The target is the flagellar protein FliT from Betaproteobacteria.

Target sequence: MNSFEIITIYEAILATTGQMLKAVQSADWENLIVLERECGRLTKILIINDESKMLSGELRQRKVEIIRQILADDAEIRTLTQPWMVQLQNILSNTVTNVGYFRHRTRQ

Starting binder, a nanobody (both chains are numbered sequentially): EVQLVESGGGLVQAGGSLRLSCVASGITLNTKYMAWYRQPPGNERDWVATIGERSTHYADSVKGRFTVSRDNAKNTLYLQMNSLEPEDTATYYCWDLVRQIWGQGTLVTVSS

Co-folded model of the target and the binder:
Amino acid sequence: MNSFEIITIYEAILATTGQMLKAVQSADWENLIVLERECGRLTKILIINDESKMLSGELRQRKVEIIRQILADDAEIRTLTQPWMVQLQNILSNTVTNVGYFRHRTRQ
Amino acid sequence: EVQLVESGGGLVQAGGSLRLSCVASGITLNTKYMAWYRQPPGNERDWVATIGERSTHYADSVKGRFTVSRDNAKNTLYLQMNSLEPEDTATYYCWDLVRQIWGQGTLVTVSS
């Protein structure tokens, strides 16, 4: 996989995280599950191919910028889902409920 | 299962043009991330072009002469090849970047 194909996969991941953020904002949890699976498949392709490829200065800068945007989307997704789960855990803790049961990701 | 089928190859004189097609068949709704490769006789597969949702990239050897495009309604990827040179003689393959699958190839022969 060449440098342009690697960048194209990074762009695909960013498009997917953007769609995931929209799904969270609209409470479209079914779509979020589908998008998370797609993101995982794309990420596996990068793990196999990215570490073996040296990018040029311009493509390297583009890669860094895409990664920053992906991480920003991921952080916002986590922020939008985590506070709701913490509130639920607090309510259920007053009933002596197993905390581990509710520490899983929101899609569980 | 998804299959990629290339067509449009053939014999053409130098300076001529060809348009290759790559049809995705099977249960597929998304061919947003595709590429063209070519394999000259006796050589390795060489990258030609990549098309994403919002970006297109070309090898330097074909830039300005080749154009990749797609028709989402027909689930088809195109390669328009202009100003063909004998060095463009190869078997041309389409590649799905997401599914990691190859087509069977179509032979292009450019005579001098």

Every structure and effect on binding here is a model's presumably reasonable guess, not a measurement.

Say we engineer Y33R+L97M into the binder: is the prediction a gain, a loss or no real change in binding? A large loss. The binder's Y33, in CDR1, rests on target T8 and A12, and its L97, in CDR3, lies against target E5, T8 and I9. The variant cannot be placed reliably, and this round cannot divide the blame. The starting sequence remains the working design.

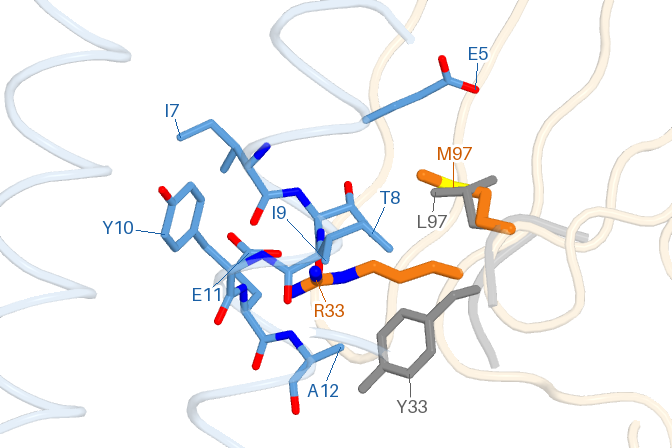
Y33R+L97M overlaid on the earlier pose near target E5, T8, I9 and A12, with old side chains gray, new ones orange and target residues blue. Only one of the repeated predictions is pictured each time, with dashes for its possible hydrogen bonds; the text goes by what most predictions agree on, which may be fewer bonds.

Is L97A predicted to help or harm binding? It harms it badly, leaving no trustworthy pose. Alanine is probably too short to cover target E5, T8 and I9 as leucine does, so L97 stays.

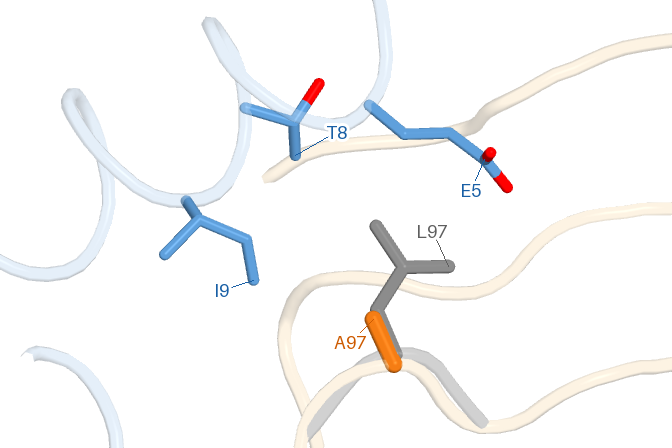
L97A overlaid on the earlier pose, with target E5, T8 and I9.

Will T50D+S55G let the binder engage the target more strongly? No, far less strongly in the model, which finds no convincing arrangement. In the binder's CDR2, T50 touches target E5 and T8, while S55 hydrogen-bonds to target E11. Aspartate may be repelled by E5, and glycine has no hydroxyl to offer E11. Either could matter, and neither is kept.

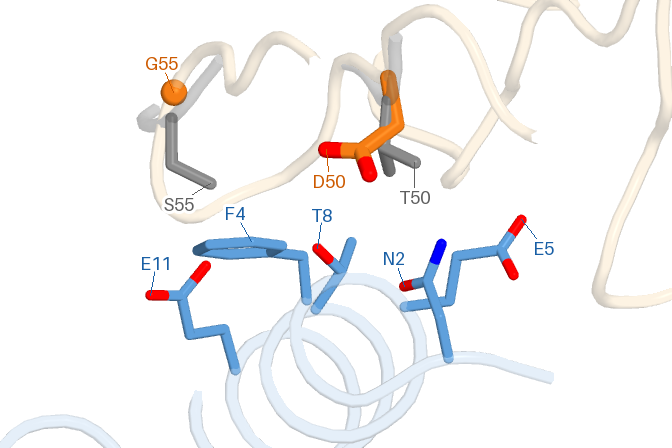
T50D+S55G overlaid on the earlier pose, with target E5, T8 and E11.

Would you expect G52R to destabilise the complex? Yes, it is predicted to be greatly destabilised. The binder's G52, in CDR2, only grazes target T8, and with arginine there the pose becomes uncertain. Glycine may be what lets the loop approach the target helix so closely, and it is retained.

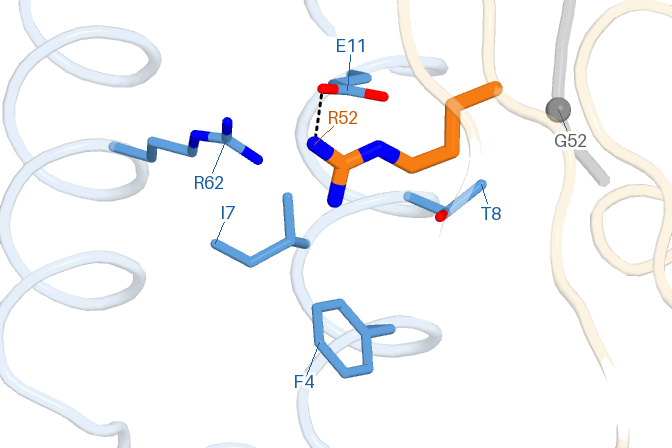
G52R with target F4, I7, T8, E11 and R62.

Does T50N+T56I weaken the modelled interaction? No, it tightens. The binder's N50 still touches target E5 and turns threonine's simple contact with target T8 into a hydrogen bond, while framework W47 gains contact with E5. Binder position 56, also in CDR2, makes no lasting contact before or after. The asparagine amide is the likelier contributor, though this round does not isolate it. Both mutations enter the working design.

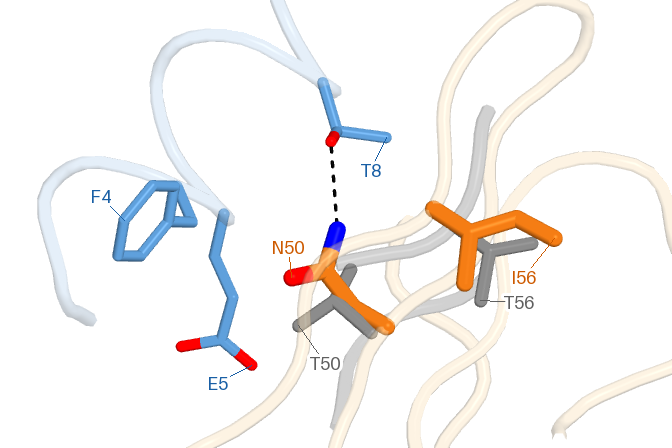
T50N+T56I with target F4, E5 and T8.

Suppose we introduce A35K+H57I: gain, loss or little change? A large predicted loss, with no dependable pose. The binder's A35, in CDR1, just brushes target E5, and its H57, in CDR2, leans on target F4. Lysine might complement E5 in charge yet lack room, and isoleucine gives up a flat ring beside F4. The pair is dropped.

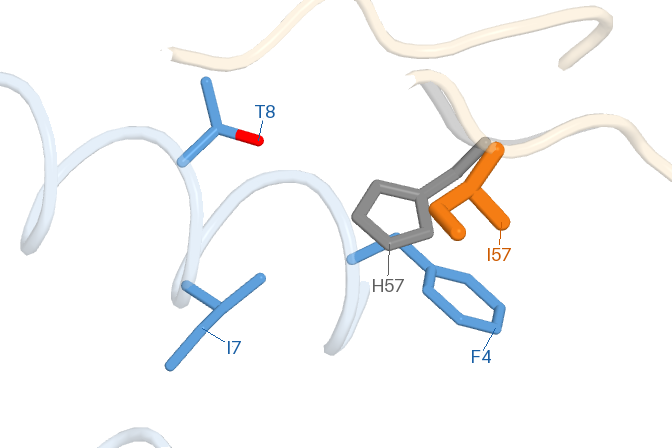
H57I overlaid on the earlier pose, with target F4, I7 and T8.

In the model, does N50Q+G52F help or harm? It harms greatly, and the binder's placement becomes unreliable. Glutamine's extra carbon could misalign the amide that bonds to target T8, while phenylalanine adds bulk where glycine skims the same residue. Crowding would fit the result for G52R too. The binder keeps N50 and G52.

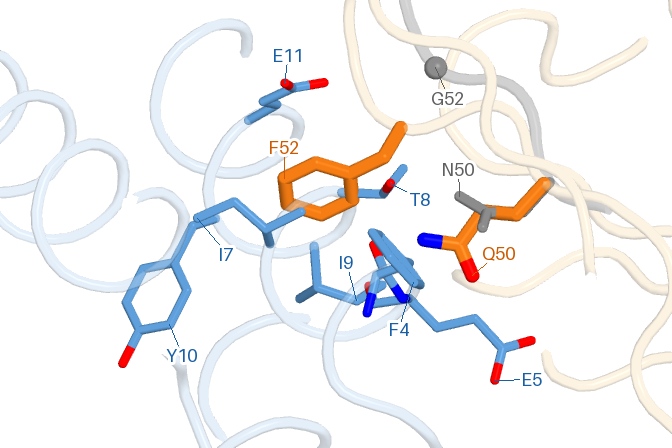
N50Q+G52F overlaid on the earlier pose, with target F4, E5, T8 and E11.

Will Y33R by itself give stronger engagement? No, predicted binding is far weaker, again without a credible pose. This mutation is therefore harmful even without L97M. A flexible, charged arginine seems a poor substitute for a ring lying across the small, uncharged target residues T8 and A12. Y33 stays.

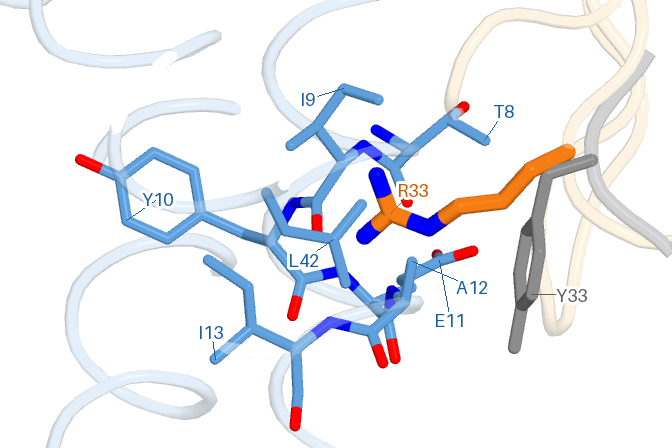
Y33R overlaid on the earlier pose, with target T8, E11 and A12.

Should V98W+R99W destabilise the complex? Yes, the model finds it less stable. In the binder's CDR3, V98 touches target L42, whereas W98 lies against target E38 and R41 and hydrogen-bonds to R41 through its backbone. Neither R99 nor W99 holds a steady contact. Meanwhile, the binder's Y37, N50 and L97 lose their packing against target E5, so the new contacts may come at the expense of more useful ones. The working design is unchanged.

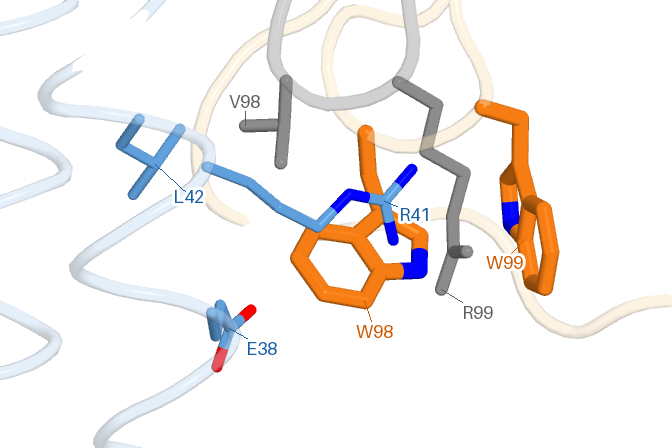
V98W+R99W with target E38, R41 and L42.

Does G52L+L97D weaken the interaction? Yes, sharply, according to the model, which cannot settle on a pose. Leucine may crowd the binder's close approach to target T8, and aspartate replaces a hydrophobic contact with a negative charge near target E5. Both positions have already looked sensitive, and both mutations are discarded.

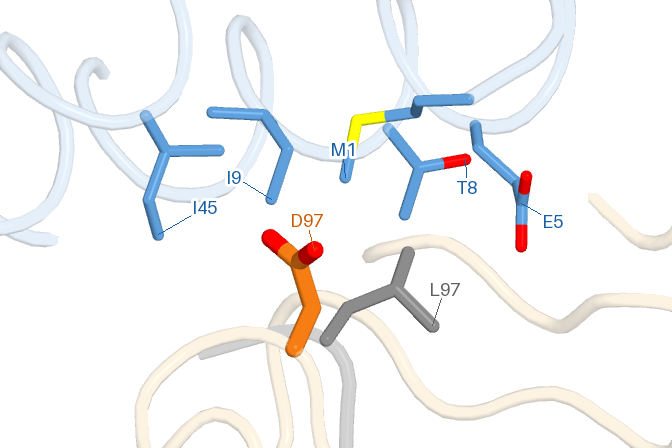
L97D overlaid on the earlier pose, with target E5, T8 and I9.

Say we make H57W: does binding gain, lose or hold steady? It is predicted to gain. Like histidine, the binder's W57 sits against target F4, but it also reaches target L59. The broader ring probably covers this hydrophobic patch better. W57 joins the working design.

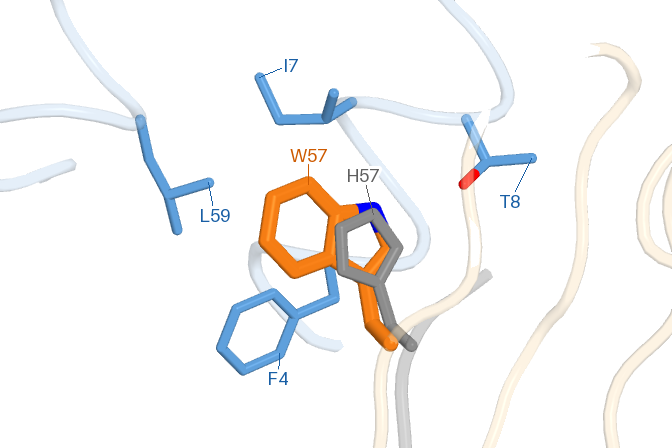
H57W with target F4, I7, T8 and L59.

Does the reversion N50T help or harm? It does great harm to predicted binding. The binder's T50 touches target T8 without hydrogen-bonding to it, and both this residue and the binder's W47 lose contact with target E5. With I56 still present, this single mutation shows that asparagine itself matters, probably through the reach of its amide. N50 is kept.

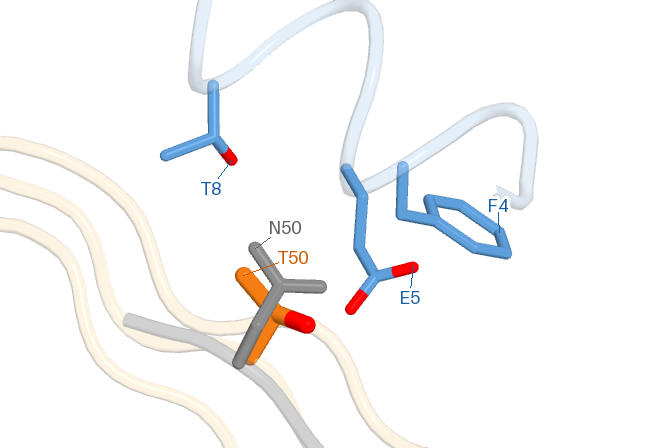
N50T with target F4, E5 and T8.

Will V98E+R99I make the binder hold on more strongly? No, it is expected to hold far less strongly, and no reliable pose emerges. By now the binder's V98 both touches target L42 and makes a backbone hydrogen bond to target R41, which binder R99 grazes. Glutamate could pair with R41, but may suit the greasy L42 poorly and be repelled by target E38. The part played by I99 is unresolved, and neither mutation is retained.

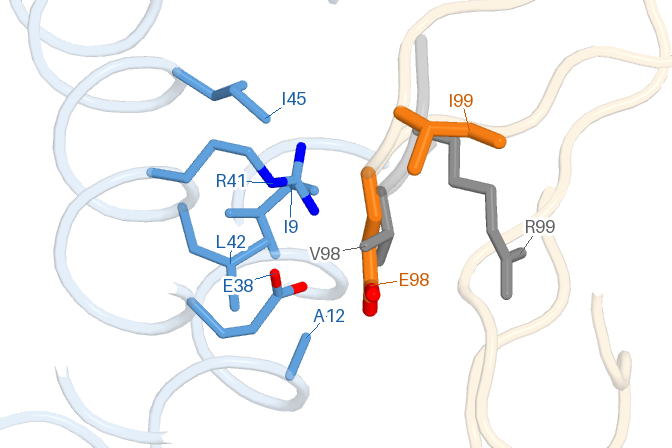
V98E+R99I overlaid on the earlier pose, with target E38, R41 and L42.

Would you expect T31L+I51V to make the complex less stable? No, it is likely stabilised. Binder position 31, in CDR1, has no steady contact with either side chain, and position 51, in CDR2, only brushes target T8 in both forms. Elsewhere, the binder's N50 gains contact with target F4, and its E53 settles against target E11 with a backbone hydrogen bond. Binder S55 loses its bond to E11, and W57 leaves target L59. The mutated residues' own contacts do not explain the gain, which may reflect a small adjustment of the loops. Both are carried forward.

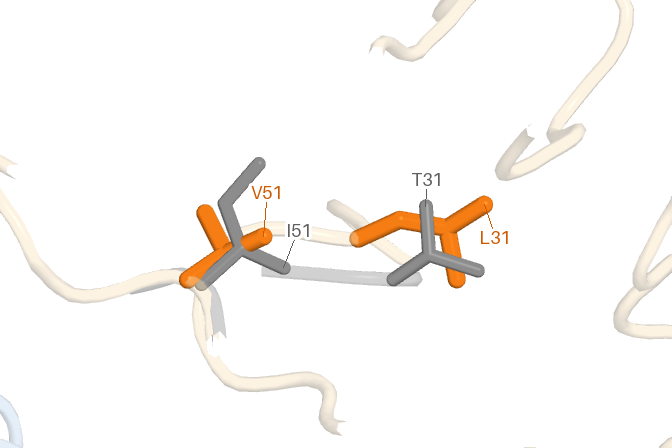
T31L+I51V, with no target residue close enough to be drawn.

Does N50T+W57H weaken the interaction? Yes, the model has it weakening. The binder's N50 touches target F4 and hydrogen-bonds to target T8, whereas T50 contacts and bonds to target E5 instead. Binder H57 still meets F4, with a smaller ring, and binder W95 picks up target M1. These substitute contacts apparently fall short, so N50 and W57 stay.

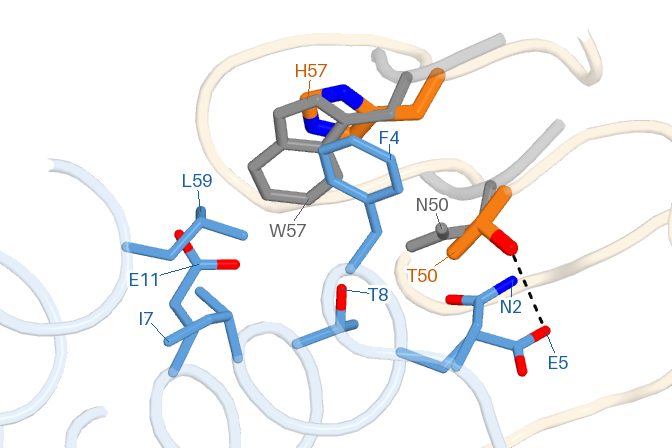
N50T+W57H with target F4, E5, T8 and L59.

Suppose we try L97T+R99Y: gain, loss or no real change? A large loss is predicted. The binder's L97 currently covers target E5 and T8, but T97 meets target I9 and A12 instead. Binder position 99 trades a glancing contact with target R41 for one with E38. The binder's V98 comes away from target L42, although its W57 gains target I7. CDR3 seems to slip without its leucine, though Y99 may contribute. The pair is set aside.

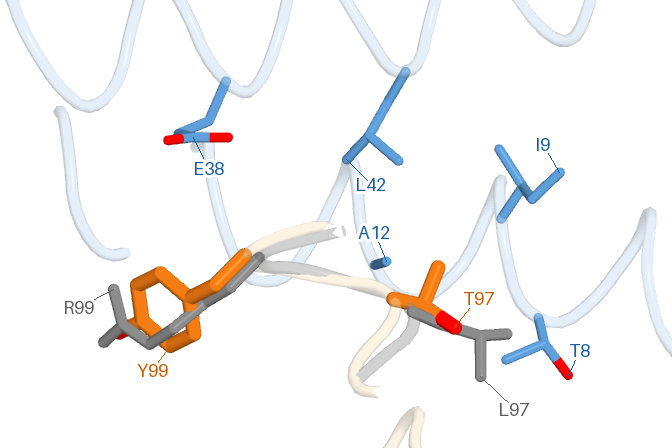
L97T+R99Y, with the old binder overlaid on the new pose near target T8, I9, A12, E38 and L42.

Is N50W+W57K expected to help or harm? It harms severely, and the pose shifts. Both binder positions leave target F4. W50 lies against target T8, A12 and L42 without asparagine's hydrogen bond, and K57 moves to target E11 and A15. The binder's L97 regains target I9, but its framework loosens: Y37 no longer packs against target E5, nor W47 against target N2 and F4. Bulk at 50 and the loss of a ring at 57 plausibly combine to displace the binder. Neither is adopted.

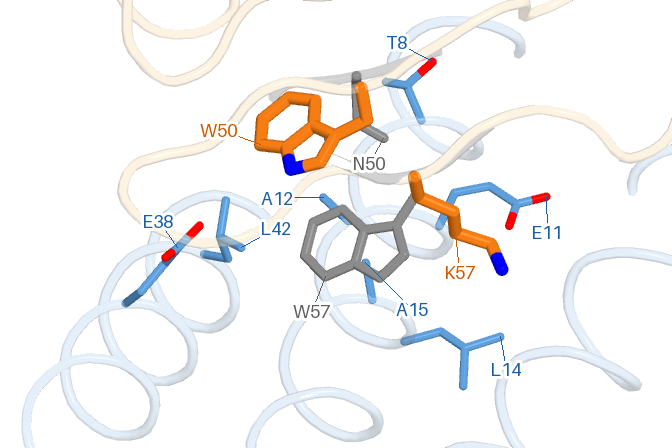
N50W+W57K, with the old binder overlaid on the new pose near target T8, E11, A12, A15 and L42.

The best design overall carries T31L+T50N+I51V+T56I+H57W. It has a confidently modelled interface and is predicted to bind far better than the start.

Final sequence: EVQLVESGGGLVQAGGSLRLSCVASGITLNLKYMAWYRQPPGNERDWVANVGERSIWYADSVKGRFTVSRDNAKNTLYLQMNSLEPEDTATYYCWDLVRQIWGQGTLVTVSS

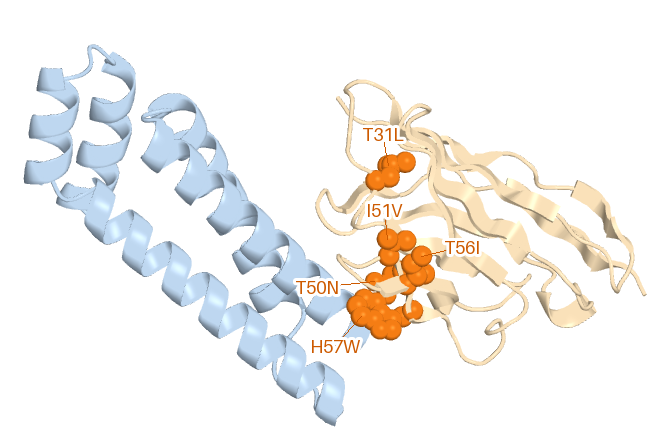
The whole final complex, with the target pale blue, the binder pale orange and side chains that differ from the start as orange spheres.

The predictions favor a binder that fits closely along the target's first helix, around F4, E5, T8, E11 and A12. On the binder, they favor tyrosine at 33 over T8, E11 and A12, asparagine at 50 to hydrogen-bond to T8, tryptophan at 57 against F4, and leucine at 97 over E5 and T8. Binder framework residues Y37 and W47, never mutated here, hold E5, with W47 also covering target N2 and F4. The backbone of binder E53 bonds to target E11. On a second target helix, the binder's compact V98 meets L42 and bonds through its backbone to R41, while its Q100 touches I45. Binder L31, V51 and I56 arrived in favorable pairs, but their individual worth is unknown.

The predictions argue against arginine at binder position 33, enlarging G52, shortening L97 and replacing N50. Added negative charge near target E5, and bulk or charge at binder position 98, also look unfavorable, though these appear only in paired mutations. The binder's R54 remains close to the like-charged target R62, a possible repulsion that no round tests.